Our target was a TfoX N-terminal domain-containing protein from Actinomycetota, and the sequence we used may be just one domain of it. The site in question was a surface built from several strands and their neighbouring loops.

Here is the target: MTVDELFERASRRLVRGPGVEQGRMLHAVGLRVAGGKYFAFVTGGQLVVKLPAGRVAELIASREGIPFSAGKGRPMKEWVGLRPRDEAACAAYLREARKFVAGESLVPG

And here is the starting binder, a nanobody: QLQLVESGGGLVQAGGSMRLSCAASRNILDMDFGWHRQAPGKQRELVAKIVGGSISYADSVKGRFTISRDNTKNTVYLQMNSLKVEDTAVYYCAALDWEDMRDYWGQGTQVTVSS

The predicted pose of the binder on its target:
Amino acid sequence: MTVDELFERASRRLVRGPGVEQGRMLHAVGLRVAGGKYFAFVTGGQLVVKLPAGRVAELIASREGIPFSAGKGRPMKEWVGLRPRDEAACAAYLREARKFVAGESLVPG
Amino acid sequence: QLQLVESGGGLVQAGGSMRLSCAASRNILDMDFGWHRQAPGKQRELVAKIVGGSISYADSVKGRFTISRDNTKNTVYLQMNSLKVEDTAVYYCAALDWEDMRDYWGQGTQVTVSS
């Protein structure tokens, strides 16, 4: 099962609940907090999620994740590329990212 | 907040070449880009994208189209070679701005390929 297929299956659970919307970004499927910012995408055969910088560093150090770079190729501190093995792992990462971005939007500066 | 303006479209004979440009209203260092197209009566489809340093293409244009960016000019390009009548569409530039986590779209440029 591809990362795209795992993402599609895992994202159905989140979209059924309140506060998460599926959106189309560069014709790619992503998830965002309703009325707000994207927290997950599938691109380049990877699940790319927004997580706290410390968590991103842990995932890269353990080789579960790889650095993700936007635009000009600088690694982003709060984004990480992942290859979840199954739907449950994919869903767990999506929930973690959703919680982070939803809390980030509510937490002052 | 971000404006994207496509240019370079027009009429071209089948087998010909054309380069589209997408000019952004501010620096593009923290952005990723894609080109979409919409033919009459068809759904809009992704043609090419640059996301996280990765480039990908729709199967229908692989080997004929090349997406590129020039960060010093705040511009993204779509080089289209070996054009076919089936490539006739309005072409749209799209961007994801990673700072505000929103997507932006241009108004499009018409490409017409005549046989």

On the target, the strands contributed R24, M25, F41, T43, V48, K50 and W79 to the site, and the loops added L26, H27, G35 through Y38, F68 through G71, and M76. I'll number the nanobody straight along its chain, without an antibody scheme. Every structure, and every verdict on whether binding rose, fell or held, came from computation rather than measurement.

The starting nanobody served as the running best, but it could not be placed reliably on the target, so we had no contacts for its residues. Trial 1 made two mutations in its first binding loop, CDR1: D32->E and G34->R. The predicted effect was negative. A longer acid and a bulky positive charge had arrived together, and with the placement still uncertain, neither could be singled out.

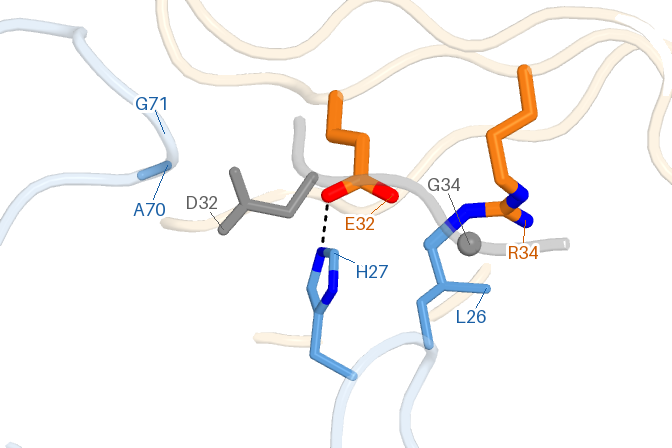
D32->E and G34->R, with old side chains in gray, new ones in orange, and target residues L26, H27, A70 and G71 in blue. Each close-up shows one of several predicted models, with close polar atoms joined by dashes; the discussion ignores those that don't recur across predictions.

Trial 2 paired D30->Y in CDR1 with G53->A in CDR2, trading an acid for an aromatic ring and adding a methyl group. Predicted binding stayed about the same. No clear binding mode emerged, and neither mutation was kept.

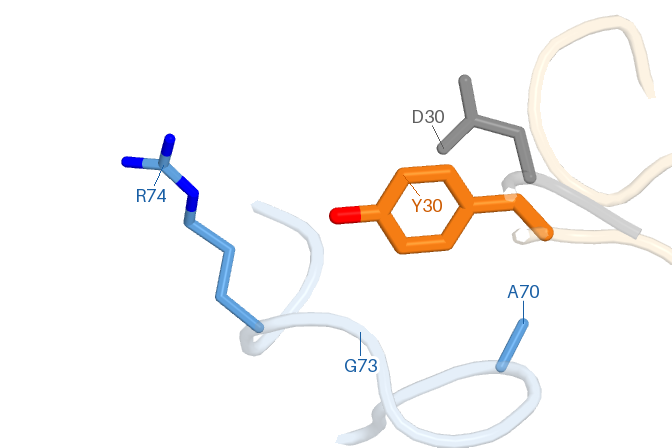
D30->Y beside target residues A70, G73 and R74.

In trial 3, A95->H put a larger, polar ring at the base of CDR3. This variant was predicted to bind worse than the start. The histidine may have been hard to accommodate, but we had no dependable complex to check that against.

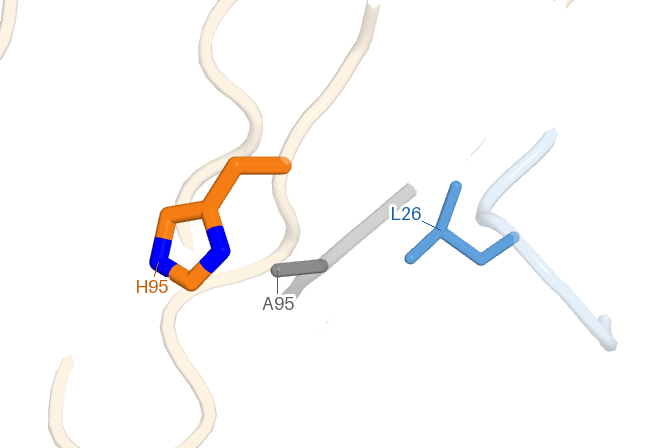
A95->H with target residue L26.

Trial 4 took D30->Y by itself. The predicted effect was neutral, and the binder's position remained unresolved. So tyrosine here offered no evident benefit, with or without alanine at 53.

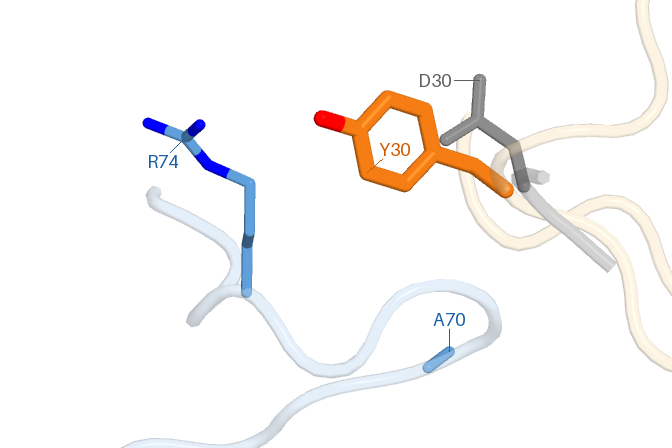
D30->Y with target residues A70 and R74.

Trial 5 introduced two aromatic rings, I50->F in CDR2 and D103->Y in CDR3. Together they were predicted to diminish binding. There were no trustworthy contacts to tell us why.

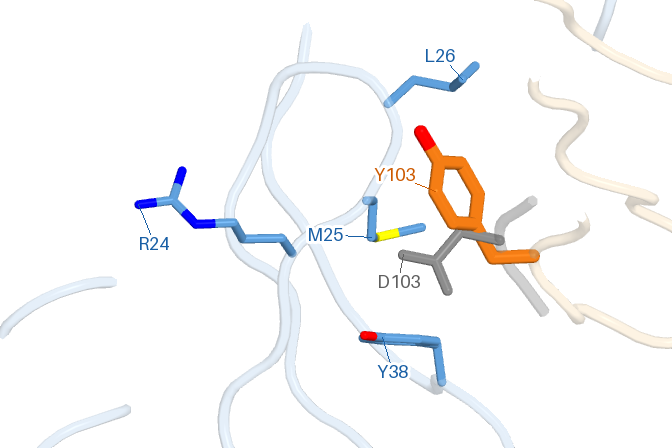
D103->Y alongside target residues R24, M25, L26 and Y38.

Trial 6 combined F33->L in CDR1 with M101->V and D103->L in CDR3, all branched aliphatic replacements. The result was predicted to bind worse. Its orientation on the target was again uncertain, and the cost could not be assigned to any one mutation.

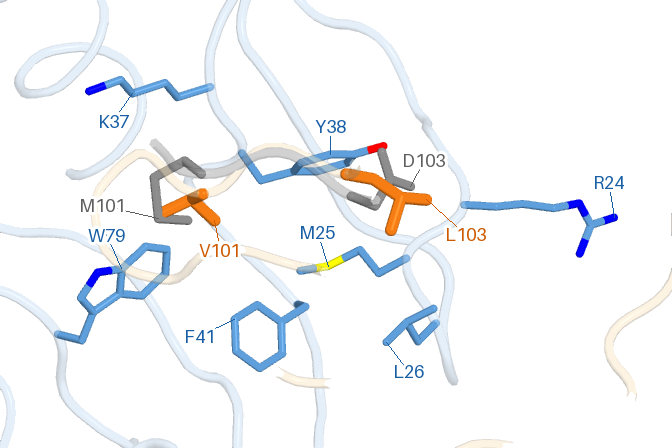
M101->V and D103->L with target residues including L26, K37, Y38 and W79.

Trial 7 enlarged two hydrophobic side chains, with F33->W in CDR1 and L96->F in CDR3. Predicted binding was essentially unchanged, and the added bulk did not settle the nanobody into a definite position.

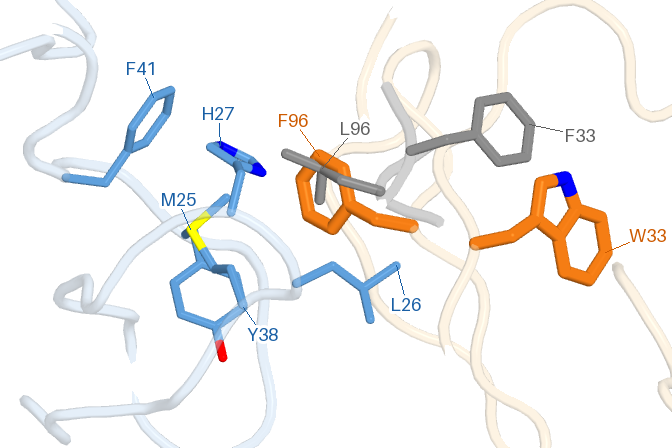
L96->F and F33->W with target residues M25, L26, H27, Y38 and F41.

Trial 8 made a single CDR1 mutation, G34->V. Its predicted effect was about nil, and the binding mode stayed undefined. The starting sequence was still the running best.

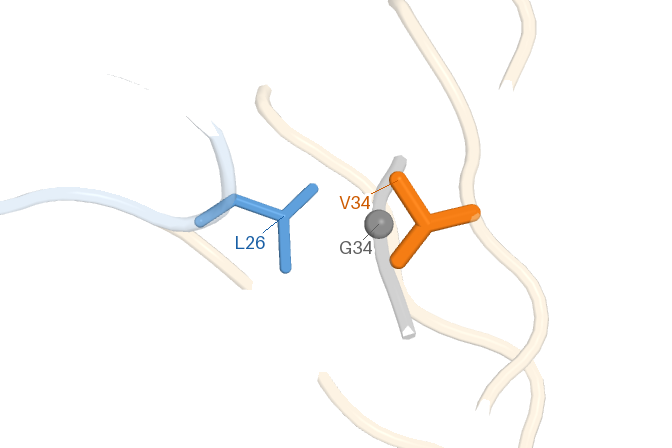
G34->V with target residue L26.

Trial 9 brought together L96->F and D103->L in CDR3, where the old residues likewise had no assignable contacts. The pair was predicted to boost binding and became the running best. Now we had a credible complex to look at. The binder's F96 rested against target M25, L26, H27 and Y38, and its L103 against target L26.

An aromatic ring, plus a leucine in place of a charged aspartate, plausibly suited this largely hydrophobic patch. Notice, though, that each mutation had appeared earlier with other partners and brought no gain. Neither was tried alone, so the credit belongs to the pair.

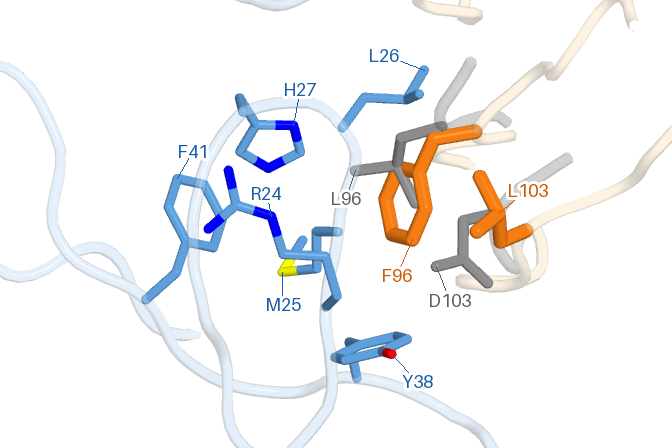
L96->F and D103->L with target residues including M25, L26, H27 and Y38.

Trial 10 made M101->I in CDR3. The methionine had lain against target K37, Y38 and W79, with its backbone hydrogen-bonded to the backbone of Y38. The predicted effect was strongly negative, and the binder could no longer be placed with confidence. Isoleucine branches right next to the main chain, so it may have disturbed that close backbone approach in a way flexible methionine did not. Methionine stayed.

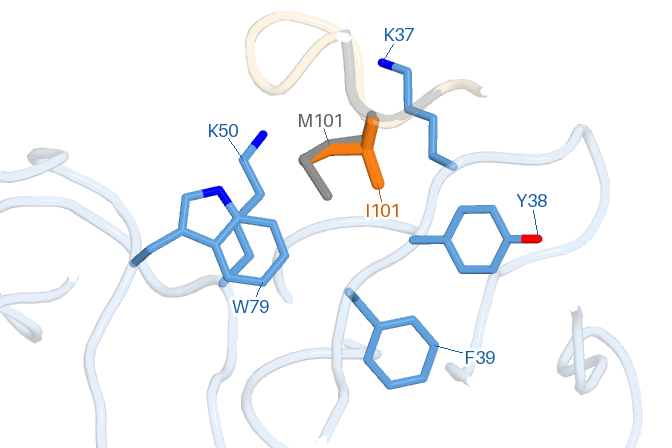
M101->I, laid onto the earlier design's pose, with target residues K37, Y38, F39, K50 and W79.

Trial 11 made V51->L and G52->L in CDR2, along with M101->Y. The valine had touched target H27, the glycine had only grazed target G71, and the methionine had the contacts I just described. This variant was predicted to bind better, and all three mutations were carried forward.

The binder's L51 now met target M25, and L52 reached target F68 and A70. Its Y101 kept the backbone bond and lay against target K37, K50, W79 and the target's own V101. Elsewhere, framework L46 picked up target H27 and binder K49 picked up target L26, while F96 let go of L26 and binder W98 let go of H27. Binder R102 came close to the like charge of target K37. Broader hydrophobic coverage by CDR2 was a reasonable explanation for the gain, though the three mutations were not separated.

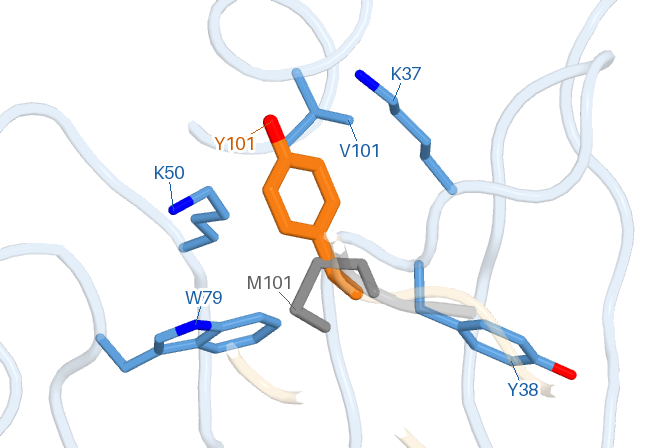
M101->Y among target residues K37, Y38, K50, W79 and V101.

Trial 12 made Y101->A, removing the ring that had touched target K37, K50, W79 and V101. The predicted effect was large and positive, and this became the running best. Alanine preserved the backbone bond to target Y38 and otherwise touched only target K50. Meanwhile, the backbone of binder W98 gained a hydrogen bond to target W79, binder L46 reached target L26, and the close approach between the charges of R102 and target K37 disappeared.

My reading is that position 101 mattered mainly through its backbone, and a small side chain let the surrounding loop sit more comfortably. A residue can touch less of the target and still serve the whole interface better.

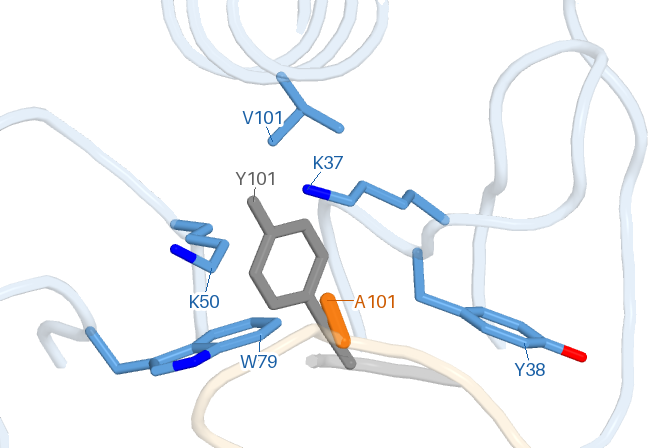
Y101->A with target residues K37, Y38, K50, W79 and V101.

Trial 13 combined L51->A with A101->M. The leucine had leaned on target M25, and the alanine had touched target K50 while bonding to Y38. The variant was predicted to bind far worse and was dropped. A51 had no lasting contact, while M101 kept the backbone bond and touched target K37, K50 and W79. Binder L46 and K49 lost their packing on the target's L26 and H27 loop, although L52, F96 and W98 gained contacts there. Losing the leucine and restoring bulk at 101 could both have contributed.

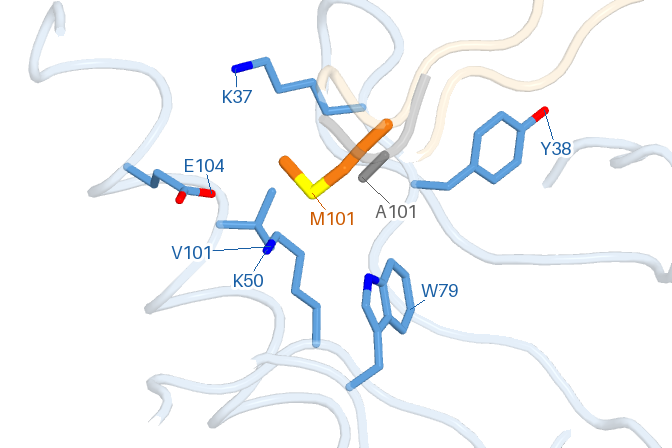
A101->M with target residues including K37, Y38, K50 and W79.

Trial 14 made W98->N in CDR3. The tryptophan had nestled among target M25, F41, F68, A70, M76 and W79, with its backbone bonded to W79. This mutation was predicted to diminish binding sharply, and no reliable binding mode remained. A small polar amide presumably could not replace a broad indole ring among so many aromatic and sulfur-containing side chains. Tryptophan was retained.

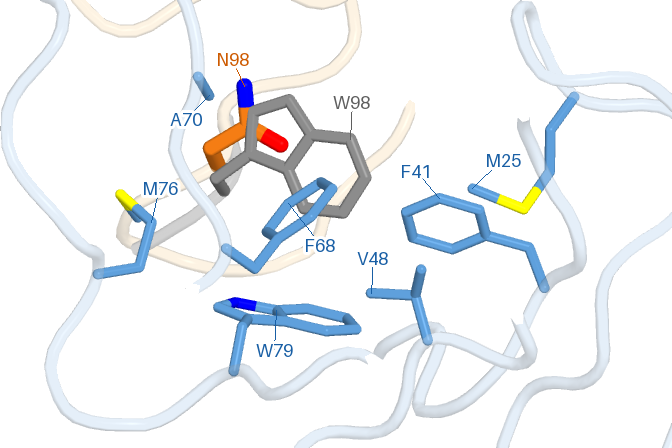
W98->N with target residues including M25, F41, F68, M76 and W79.

Trial 15 paired G53->A with R102->S. The glycine had brushed target G71, and the arginine had lain along target K37 while hydrogen-bonding to the backbone of target G35. The predicted effect was negative, so the running best stood.

S102 lacked that hydrogen bond and only skimmed K37, and A53 made marginal contact with target A70 and G71. Binder L46 and K49 again lost their packing. There were gains, from binder F96 to target L26, binder A101 to target W79, and the backbone of binder E99 to target K50, but they did not compensate. Serine was probably too short to do arginine's job, although the alanine may have shared the blame.

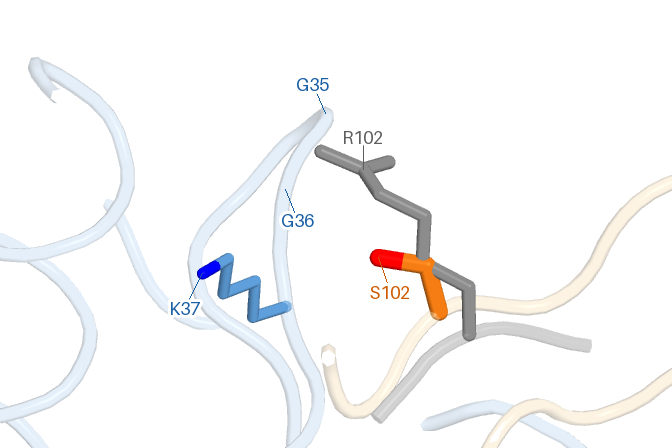
R102->S beside target residues G35, G36 and K37.

Trial 16 made D30->E, L51->G and G53->R. Beforehand, D30 had no consistent partner, L51 rested on target M25, and G53 lightly touched target G71. The combination was predicted to bind worse and was not kept.

R53 formed a bond between its backbone and that of target G71 and lay against target K72, but E30 only grazed target M76 and G51 held no stable contact. Binder L46 came away from target L26 and H27, and K49 lost its hydrogen bond to the L26 backbone, while F96 and W98 picked up contacts. As in trial 13, removing the leucine at 51 may have cost more than the new contacts returned, though that mutation was not isolated.

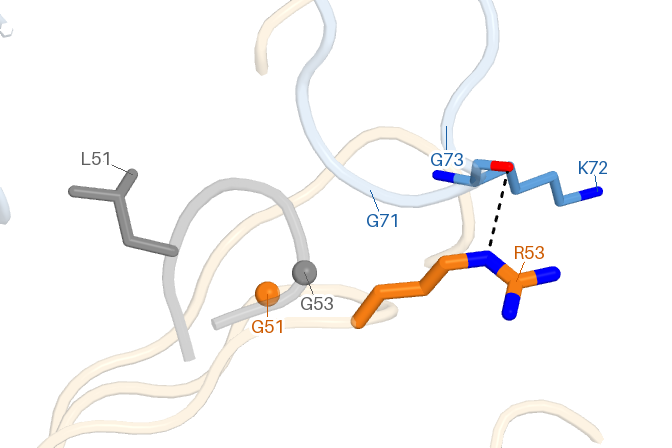
G53->R and L51->G, with the old binder laid onto the new pose, near target residues G71, K72 and G73.

So the overall best was the design from trial 12, carrying V51->L, G52->L, L96->F, M101->A and D103->L relative to the start. It was predicted to bind far better than the starting nanobody, with a confidently modelled interface.

Here is its sequence: QLQLVESGGGLVQAGGSMRLSCAASRNILDMDFGWHRQAPGKQRELVAKILLGSISYADSVKGRFTISRDNTKNTVYLQMNSLKVEDTAVYYCAAFDWEDARLYWGQGTQVTVSS

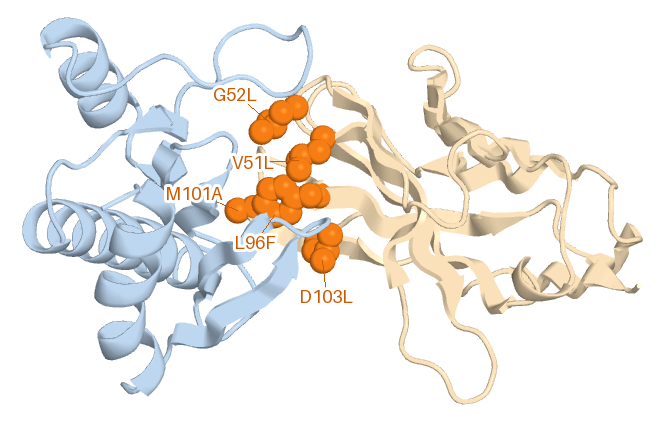
The whole final complex, with the target in pale blue, the binder in pale orange, and side chains that differ from the start as orange spheres.

What did this target want from a binder? The predictions favored an aromatic core in CDR3, with W98 among target M25, F41, F68, A70, M76 and W79, and F96 against target M25, Y38 and F41. Leucine at 103 came in with F96, but was not among the final contacts. Around that core they favored leucines: binder L51 on target M25, L52 on target T43 and F68, and framework L46 on target L26 and H27. The support for 51 and 52 came from combined mutations, and L46 was never varied.

They also favored hydrogen bonds to the target's backbone. At binder position 101, that meant a small alanine whose main chain paired with target Y38. At 102 and 49, the best design had long basic side chains, with arginine bonding to target G35 and lysine to target L26.

What the predictions argued against was a small polar residue at 98, and a bulky or beta-branched one at 101. Less certainly, they also argued against shortening L51 or R102. The favored binder filled the hydrophobic surface with large side chains and stayed small where the two backbones met.